How do you grip a protein whose greasy patches sit among negative charges and strand edges? That is the problem posed by a DUF1292 domain-containing protein from Paenibacillaceae, and the candidate binder is a nanobody. Structures and binding verdicts here are all predictions from modelled interfaces, not measurements.

Target: MKTPSLDDVKPLSILKEVFGEEVLLEDETGASEAQRILAEFEVDGVRYAVLQSHRMKREDETALYHIVTDEQGELQLAEVPDDDEWETILELYDEMTVSFDE

Starting nanobody: QVQLVESGGGVVQPGRSLRLSCAASGSISRLSEMGWYRQAPGKQRELVASINIRDDSTNYADSVKGRFTISRDNSKNTMYLQMNSLKPEDTAVYYCYAYLVLLIIDGGSLVGGYWGQGTQVTVSS

Predicted structure:
């Protein structure tokens, strides 16, 4: 399995075209919290979204999701359960947000 | 992004009718719901009527059931509120809204809301 690089990233704007820069995350209890849509991208055919609340920003944290399609063709988000995938993709995201000179 | 433009408000006598329109434009293919809220002076904004974009099911506030009808014209991307038998209590600014819900599997939902600038409806003798 190859480790993806910045050259493997295809930028997306699926959520941003619909919601703009911010969106509400509403939990099962009906409570809501604003989230910024920081990035959307595809790597090796898998689509990702990176979101961040105001609280998470203070703690230098982000939330990573798969962007998936149900059987009816509707877009949904899903958590990324594999820790290795999660770490690999967020490391790639960190590279996207920092300019490196080699 | 979605833009909403309301029209059709005005001043009418009790018992008369008005038809409000809301023209939607922009990224409208993923809307989940559209509808109307109203706000009278000194009161909280309240839901009047809504329509689900996928199945056209409707919902109405108890105070307007039987008098108001929400509908839409997909060919014009326009939603309507037919308001019959108007009462002074219906006096308010009426706001068109549009709503998106994107499910998070085993979690909550992402929710987006868009509002028009509002149109005044005044019912007085």
């Amino acid at each position: 399995m190859k480790t993806p690089s910045l050259d493997d990233v295809k930028p997306l704007s699926i959520l941003k075209e619909v919601f703009g820069e911010e969106v509400l995350l509403e939990d099962e209890t009906g409570a809501s919290e604003a989230q910024r849509i920081l990035a959307e991208f595809e790597v090796d055919g898998v689509r990702y979204a990176v979101l961040q609340s105001h609280r998470m920003k203070r703690e230098d944290e982000t939330a990573l999701y798969h962007i998936v399609t149900d059987e009816q063709g509707e877009l949904q988000l899903a958590e990324v359960p594999d820790d290795d995938e999660w770490e690999t993709i967020l490391e790639l995201y960190d590279e996207m947000t920092v300019s490196f000179d080699e | 992004q979605v833009q909403l433009v309301e029209s059709g408000g005005g001043v009418v006598q009790p018992g008369r009718s008005l038809r409000l329109s809301c023209a939607a434009s922009g990224s409208i293919s993923r809307l989940s719901e559209m509808g109307w809220y109203r706000q009278a002076p000194g009161k909280q904004r309240e839901l009047v009527a809504s329509i689900n974009i996928r199945d056209d099911s409707t919902n109405y506030a108890d105070s307007v059931k039987g008098r108001f009808t929400i509908s839409r014209d997909n060919s014009k991307n326009t939603m309507y509120l037919q308001m019959n038998s108007l009462k002074p209590e219906d006096t308010a600014v009426y706001y068109c809204y549009a709503y998106l819900v994107l499910l998070i599997i085993d979690g909550g939902s992402l929710v987006g809301g868009y509002w028009g600038q509002g149109t005044q409806v005044t019912v007085s003798s």

Numbering is sequential along each chain, with no antibody scheme. The binder's long CDR3 loop makes backbone hydrogen bonds to target Leu24, Glu26 and Leu77, while its Leu102 and Leu110 rest against target Phe19. Each trial edits the current lead, initially this starting design.

Q: Binder Asp106 grazes target Glu28, and binder Ser109 pairs backbones with target Glu26. Is D106P+S109R predicted to outperform the current lead?

A: Yes, and both edits carry forward. The pose shifts, Pro106 brushes target Glu79, and Arg109 adds a salt bridge to target Glu26 while keeping the backbone bond. Removing an acid and adding a base probably suits this acidic neighbourhood, though neither edit is tested alone.

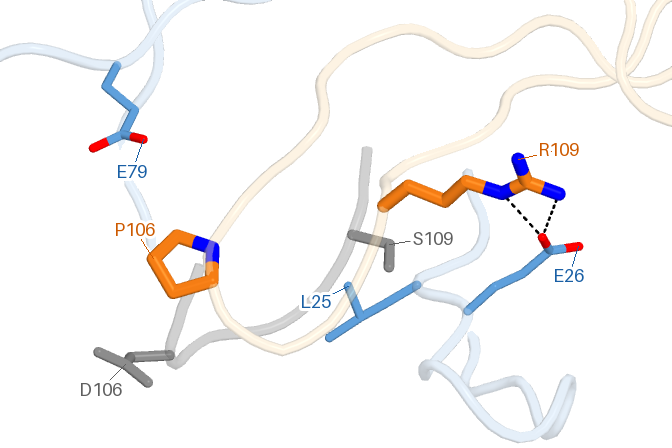
D106P+S109R near target Leu25, Glu26 and Glu79, with the old binder laid onto the new pose (old side chains gray, new orange, target blue). Throughout, dashed lines are the polar contacts of just the one model drawn; the text goes by what most predictions agree on, which may be fewer bonds.

Q: Binder Glu33 sits near the like-charged target Glu26, Leu103 contacts target Tyr65, Leu77 and Ala78, and Ile104 skims target Glu79. Imagine E33Q+L103P+I104L: how would affinity compare?

A: Predicted affinity is far lower, with no reliable pose to inspect. Proline removes a backbone NH and restricts the loop, which may outweigh any relief of charge repulsion.

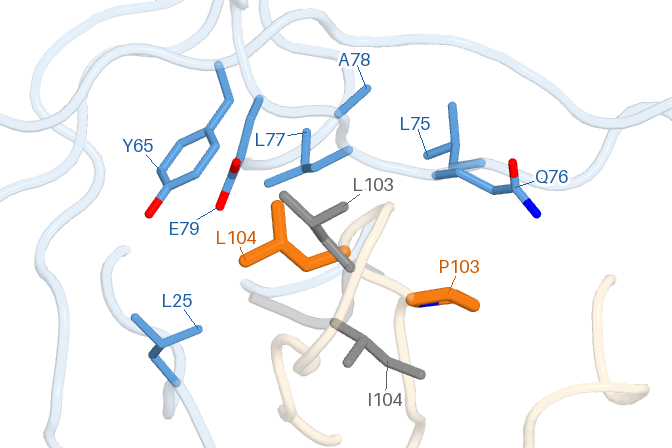
L103P+I104L beside target Tyr65, Leu77, Ala78 and Glu79.

Q: Binder Leu100 touches target Phe19 and Glu74, Gly108 skirts target Leu25 through Asp27, and Leu110 meets target Leu25 and Tyr65. Is L100F+G108S+L110K a predicted improvement?

A: No, it is a large step backward, and the binder cannot be placed confidently. Putting a charged lysine into a hydrophobic contact is a plausible cause, although the other edits may contribute.

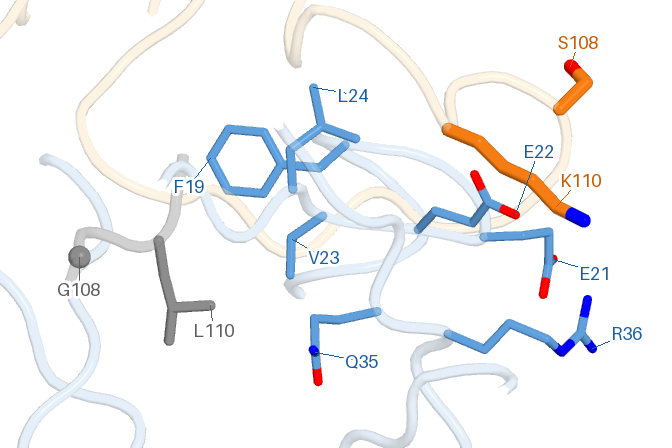
G108S+L110K laid onto the earlier design's pose, near target Phe19, Val23 and Leu24.

Q: Binder Arg30 forms a salt bridge with target Asp70 and contacts target Glu74 through Gln76. Binder Leu102 meets target Phe19, Val23 and Leu77, while Gly107 grazes target Glu26 through Glu28. Does R30F+L102V+G107S outperform the current lead?

A: No, they are predicted to perform alike, so the lead stays. In a shifted pose, Phe30 lies against target Val18 and Leu75, Val102 against target Phe19 and Gln76, and Ser107 against target Glu28. New packing may offset the lost contacts.

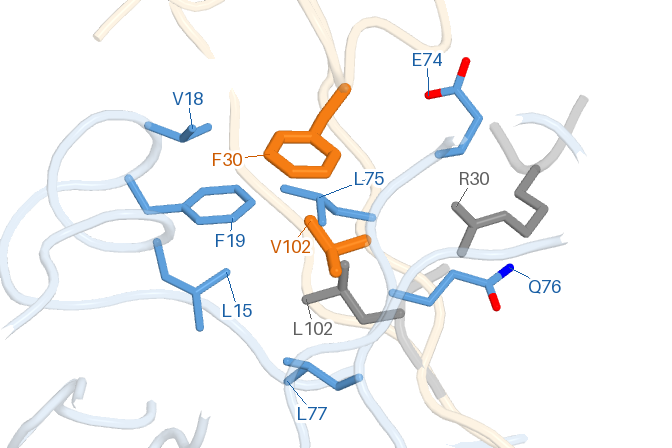
R30F+L102V among target Val18, Phe19, Leu75 and Gln76.

Q: Binder Ile104 hardly reaches target Glu79, while Val111 pairs backbones with target Leu24 and leans on target Leu24 and Glu26. How would I104L+V111Y change affinity?

A: It is predicted to fall sharply. No trustworthy pose emerges, so contacts cannot explain the loss.

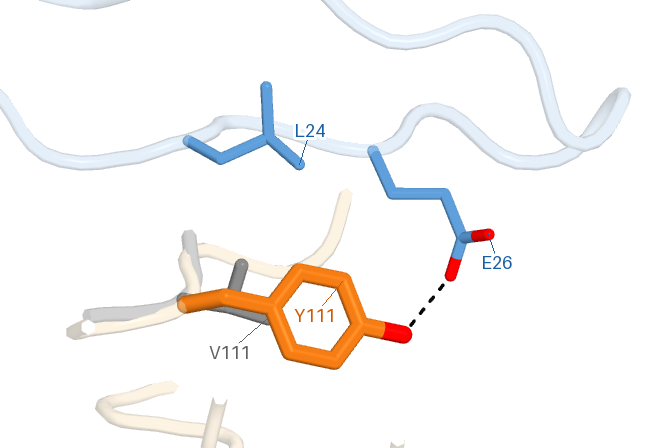
V111Y beside target Leu24 and Glu26.

Q: Binder Arg30 pairs with target Asp70, Ile104 skims target Glu79, and Ile105 rests on target Leu25. Is R30K+I104Y+I105Q expected to be an improvement?

A: No, it is a major setback, with no dependable pose. Lysine keeps the charge but changes its geometry, and glutamine makes a greasy contact polar. Either could matter, as could the bulky tyrosine.

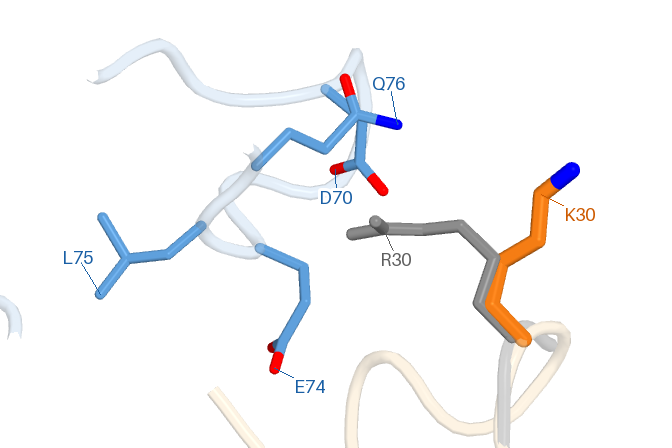
R30K laid onto the earlier design's pose, near target Asp70, Glu74, Leu75 and Gln76.

Q: Binder Leu103 lies against target Tyr65, Leu77 and Ala78, and Val111 against target Leu24 and Glu26. Does L103P+V111Y outperform the current lead?

A: No, it is predicted to underperform badly. Pro103 makes a backbone bond to target Leu77 and Tyr111 a hydrogen bond to target Ser32, but the pose moves and binder Arg30 loses its salt bridge. The rearrangement may cost more than the new bonds return.

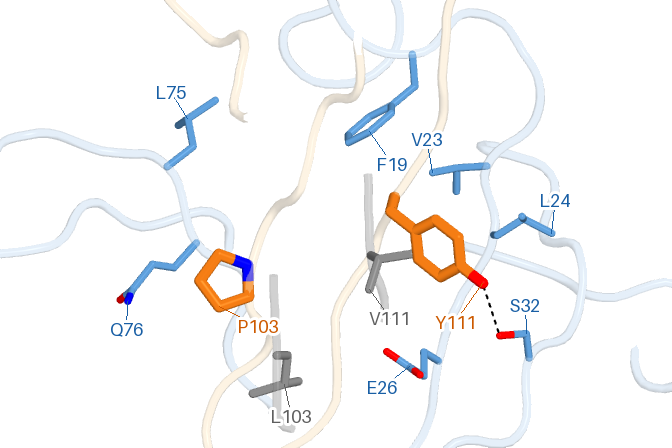
L103P+V111Y with target Leu24, Glu26, Ser32 and Gln76.

Q: Binder Leu102 touches target Phe19 and Val23 and pairs backbones with target Leu77, while Val111 sits on target Leu24 and Glu26. Imagine L102V+V111Y: how would affinity compare?

A: Computed affinity is lower. The pose shifts and Tyr111 again reaches target Ser32, but Val102 settles on target Phe19, Leu75 and Gln76, giving up target Leu77. Valine may be too short to span this patch.

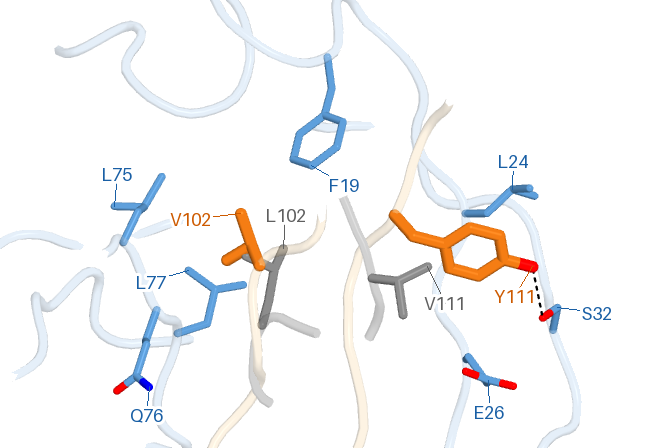
L102V+V111Y near target Phe19, Glu26, Ser32 and Leu77.

Q: Binder Arg30 engages target Asp70 and Glu74 through Gln76, while Ile104 just brushes target Glu79. Is R30F+I104L a predicted improvement?

A: No, it is roughly equal, and the lead stays. With the pose shifted, Phe30 meets target Val18, Phe19 and Leu75, and Leu104 meets target Tyr65 and Leu77. This looks like an even exchange of polar contacts for hydrophobic ones.

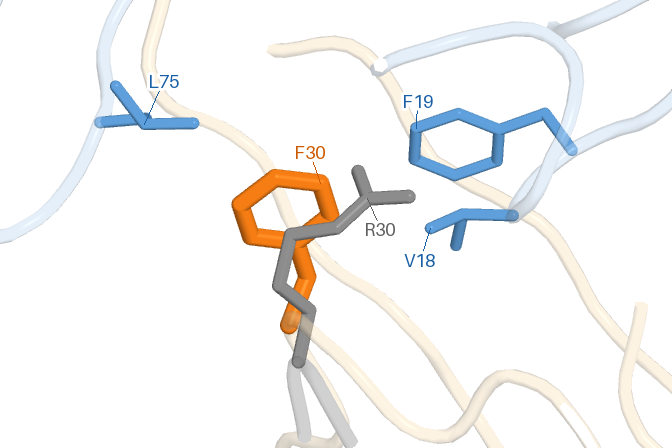
R30F by target Val18, Phe19 and Leu75, with the old binder laid onto the new pose.

Q: Binder Arg30 bridges to target Asp70, and binder Tyr99 leans on target Leu24. Does R30F+Y99R outperform the current lead?

A: Yes, it is predicted to bind better, and both edits are kept. Phe30 covers target Val18 and Leu75, Arg99 forms a salt bridge with target Glu26, and a shifted pose lets binder Gln1 pair backbones with target Glu17 and Val18. Each new side chain seems to match its surroundings. Earlier R30F variants only tied, which hints at a role for Arg99 without isolating it.

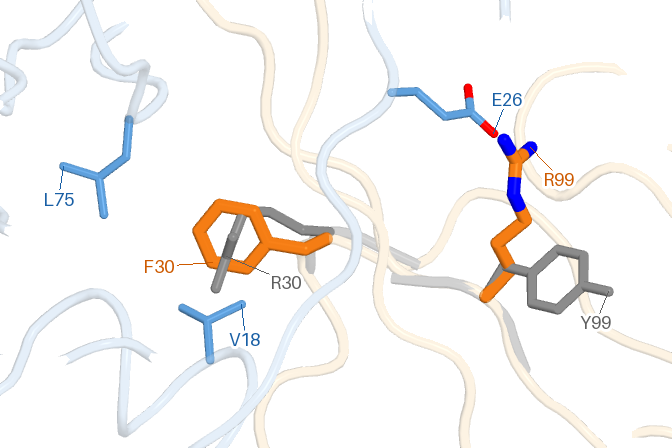
R30F+Y99R by target Val18, Glu26 and Leu75, with the old binder laid onto the new pose.

Q: Binder Leu100 now grazes target Val18 and Phe19, Leu103 pairs backbones with target Leu77, and Gly108 skims target Glu26 through Glu28. How would L100Y+L103F+G108I affect affinity?

A: Predicted affinity drops steeply, and the placement is uncertain. All three residues grow, so crowding or a distorted loop is a reasonable guess.

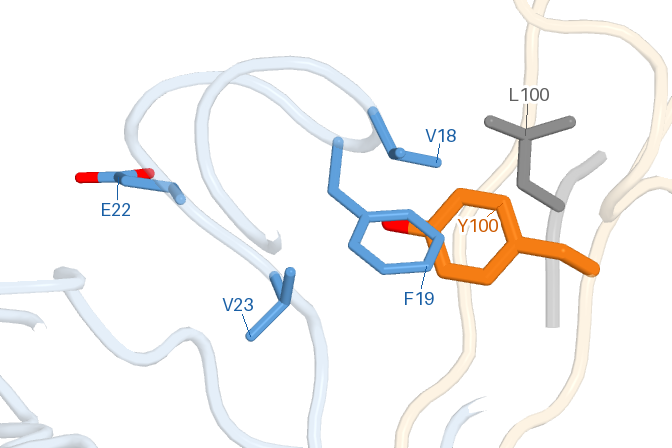
L100Y near target Val18, Phe19, Glu22 and Val23.

Q: Binder Leu102 now spans target Phe19 and Leu75 through Leu77, while Val111 bonds to target Leu24's backbone and touches target Glu26. Is L102V+V111Y a predicted improvement on this lead?

A: No, it is a long step backward. Tyr111 hydrogen-bonds to target Glu26, whose salt bridge with binder Arg109 disappears, and Val102 retains only target Phe19 and Leu75. Reduced packing by the shorter side chain is again a suspect.

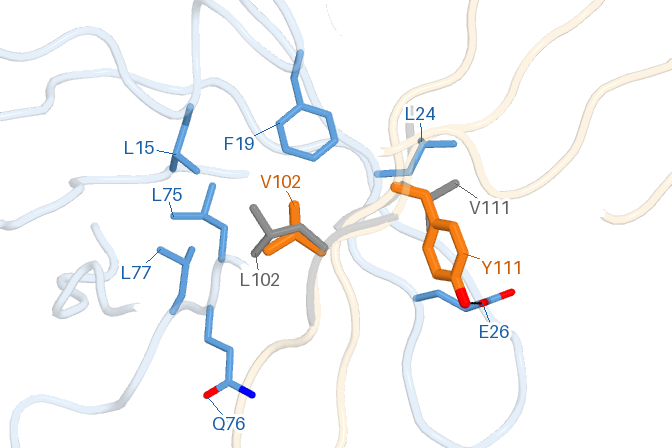
L102V+V111Y among target Phe19, Glu26, Leu75 and Leu77.

Q: Binder Ile105 contacts target Gln76 and Ala78 and pairs backbones with target Leu77 and Glu79. Binder Gly112 lightly touches target Phe19 and Val23. Does I105L+G112L outperform the current lead?

A: No, modelled binding is much weaker. Leu105 keeps the backbone bonds but loses target Gln76. Leu112 reaches target Phe19, while binder Gln1 lets go of target Glu17, Val18 and Gly20. Added bulk may displace the binder's N-terminus.

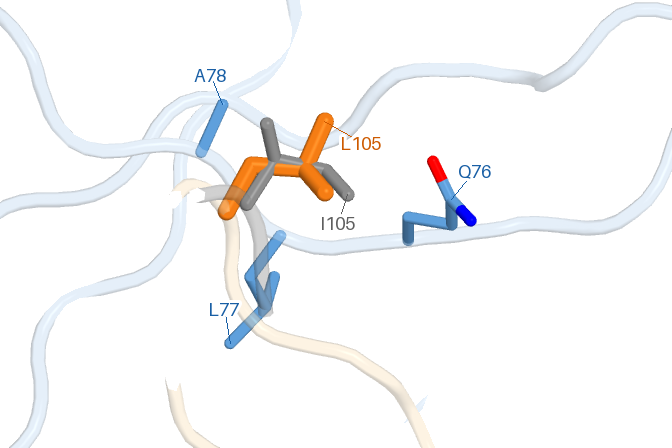
I105L beside target Gln76, Leu77 and Ala78.

Q: Binder Leu103, Val111 and Tyr114 hydrogen-bond to the backbones of target Leu77, Leu24 and Phe19, respectively. Imagine L103Q+V111S+Y114W: how would affinity compare?

A: It is predicted to be far lower. Gln103 and Ser111 preserve their backbone bonds, while Trp114 trades its position's hydrogen bond for contact with target Val18 and Phe19. Binder Leu102 and Ile105 both lose packing, suggesting that backbone pairing alone is insufficient.

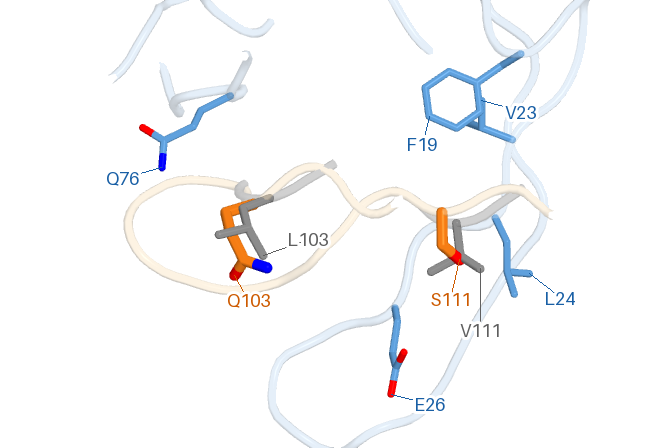
L103Q+V111S near target Phe19, Leu24, Glu26 and Gln76.

Q: Binder Ser27 bonds to target Glu17's backbone, Ile105 lies along target Gln76 through Glu79, and Arg109 holds target Glu26 by backbone and side chain. Is S27R+I105Q+R109P a predicted improvement?

A: No, it is far worse and yields no convincing pose. Proline supplies neither arginine's charge nor a backbone NH, which could undo the pairing, though the other edits also alter contacting residues.

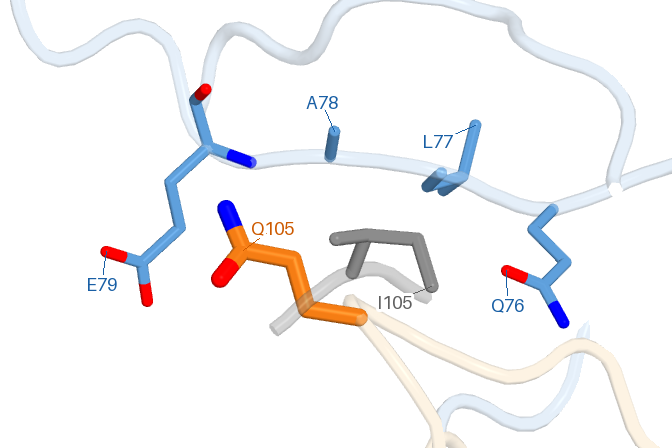
I105Q alongside target Gln76, Leu77, Ala78 and Glu79.

Q: Binder Leu100 brushes target Val18 and Phe19, Gly108 skirts target Glu26 through Glu28, and Val111 contacts target Leu24 and Glu26. Does L100I+G108A+V111Y outperform the current lead?

A: Yes, predicted binding improves, and all three edits carry forward. Ile100 sits more firmly on target Val18 and Phe19, while Ala108 remains peripheral. Tyr111 hydrogen-bonds to target Glu26 as binder Arg109 loses its salt bridge. That exchange also occurred in a much weaker variant, so the difference may lie in isoleucine's fit, a stiffer loop or retaining Leu102.

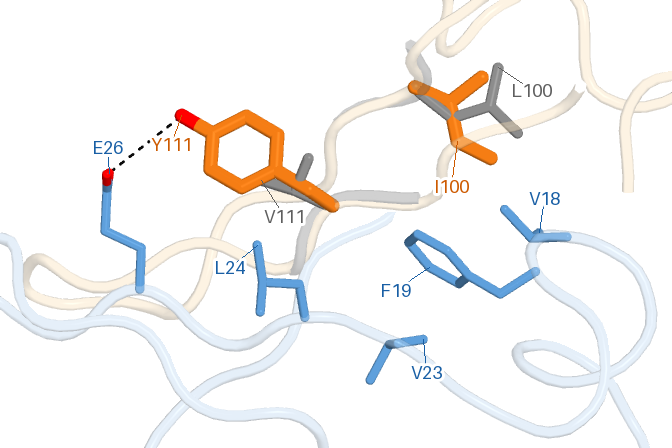
L100I+V111Y with target Val18, Phe19, Leu24 and Glu26.

Q: Binder Leu31 and Gly113 make no lasting target contact, while Leu102 spans target Phe19 and Leu75 through Leu77. How would L31I+L102V+G113R change affinity?

A: Computed affinity is much lower, even though binder Arg109 regains its salt bridge. Ile31 and Arg113 still find no steady partner, and Val102 loses target Leu77. That gap may matter, but an earlier L102V variant tied with its lead, so indirect effects of the other edits remain possible.

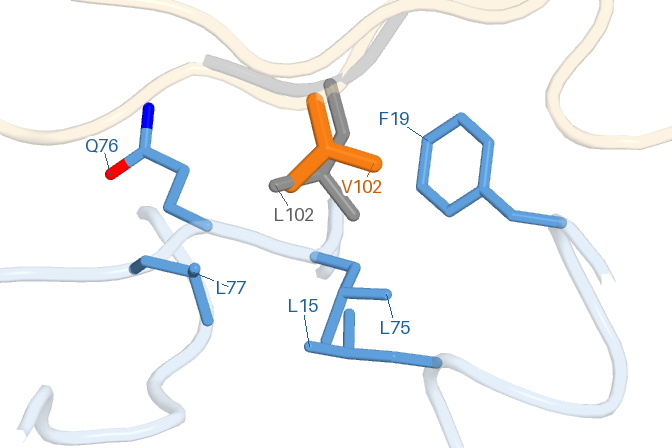
L102V among target Leu15, Phe19, Leu75, Gln76 and Leu77.

The best design overall carries R30F+Y99R+L100I+D106P+G108A+S109R+V111Y. It is predicted to bind far better than the start, with moderate confidence in its modelled interface.

Final nanobody: QVQLVESGGGVVQPGRSLRLSCAASGSISFLSEMGWYRQAPGKQRELVASINIRDDSTNYADSVKGRFTISRDNSKNTMYLQMNSLKPEDTAVYYCYARIVLLIIPGARLYGGYWGQGTQVTVSS

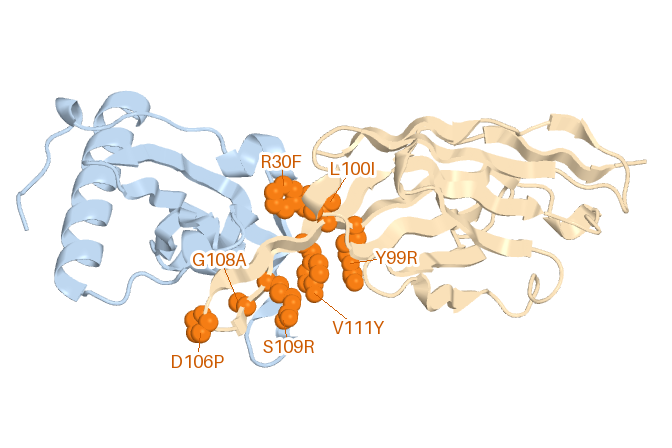
The whole final complex, with the target pale blue, the binder pale orange and side chains that differ from the start as orange spheres.

So what does this target want? The predictions favor a CDR3 that pairs with both target strands: binder positions 103 and 105 with target Leu77 and neighbouring Glu79, and positions 109 and 111 with target Glu26 and Leu24. Binder Gln1, Ser27 and Tyr114 add hydrogen bonds to the backbone of the target helix.

Around that scaffold, they favor fitted hydrophobic side chains. Binder Phe30 and Ile100 cover target Val18, binder Leu102 and Leu110 reach from target Phe19 to Leu77, and binder Ile104 and Ile105 line the strands. Near the target's acids, they favor Pro106 over aspartate, small residues at 107 and 108, and basic or hydrogen-bonding side chains at 99, 109 and 111, although no arginine salt bridge features among the final contacts.

The predictions argue against proline at binder 103 or 109, lysine at 110, aromatics at 100, bulk at 112, replacing Ile105 and, usually, shortening Leu102. All these warnings come from combined edits, and company matters: V111Y appears in several losing variants and also in the best design.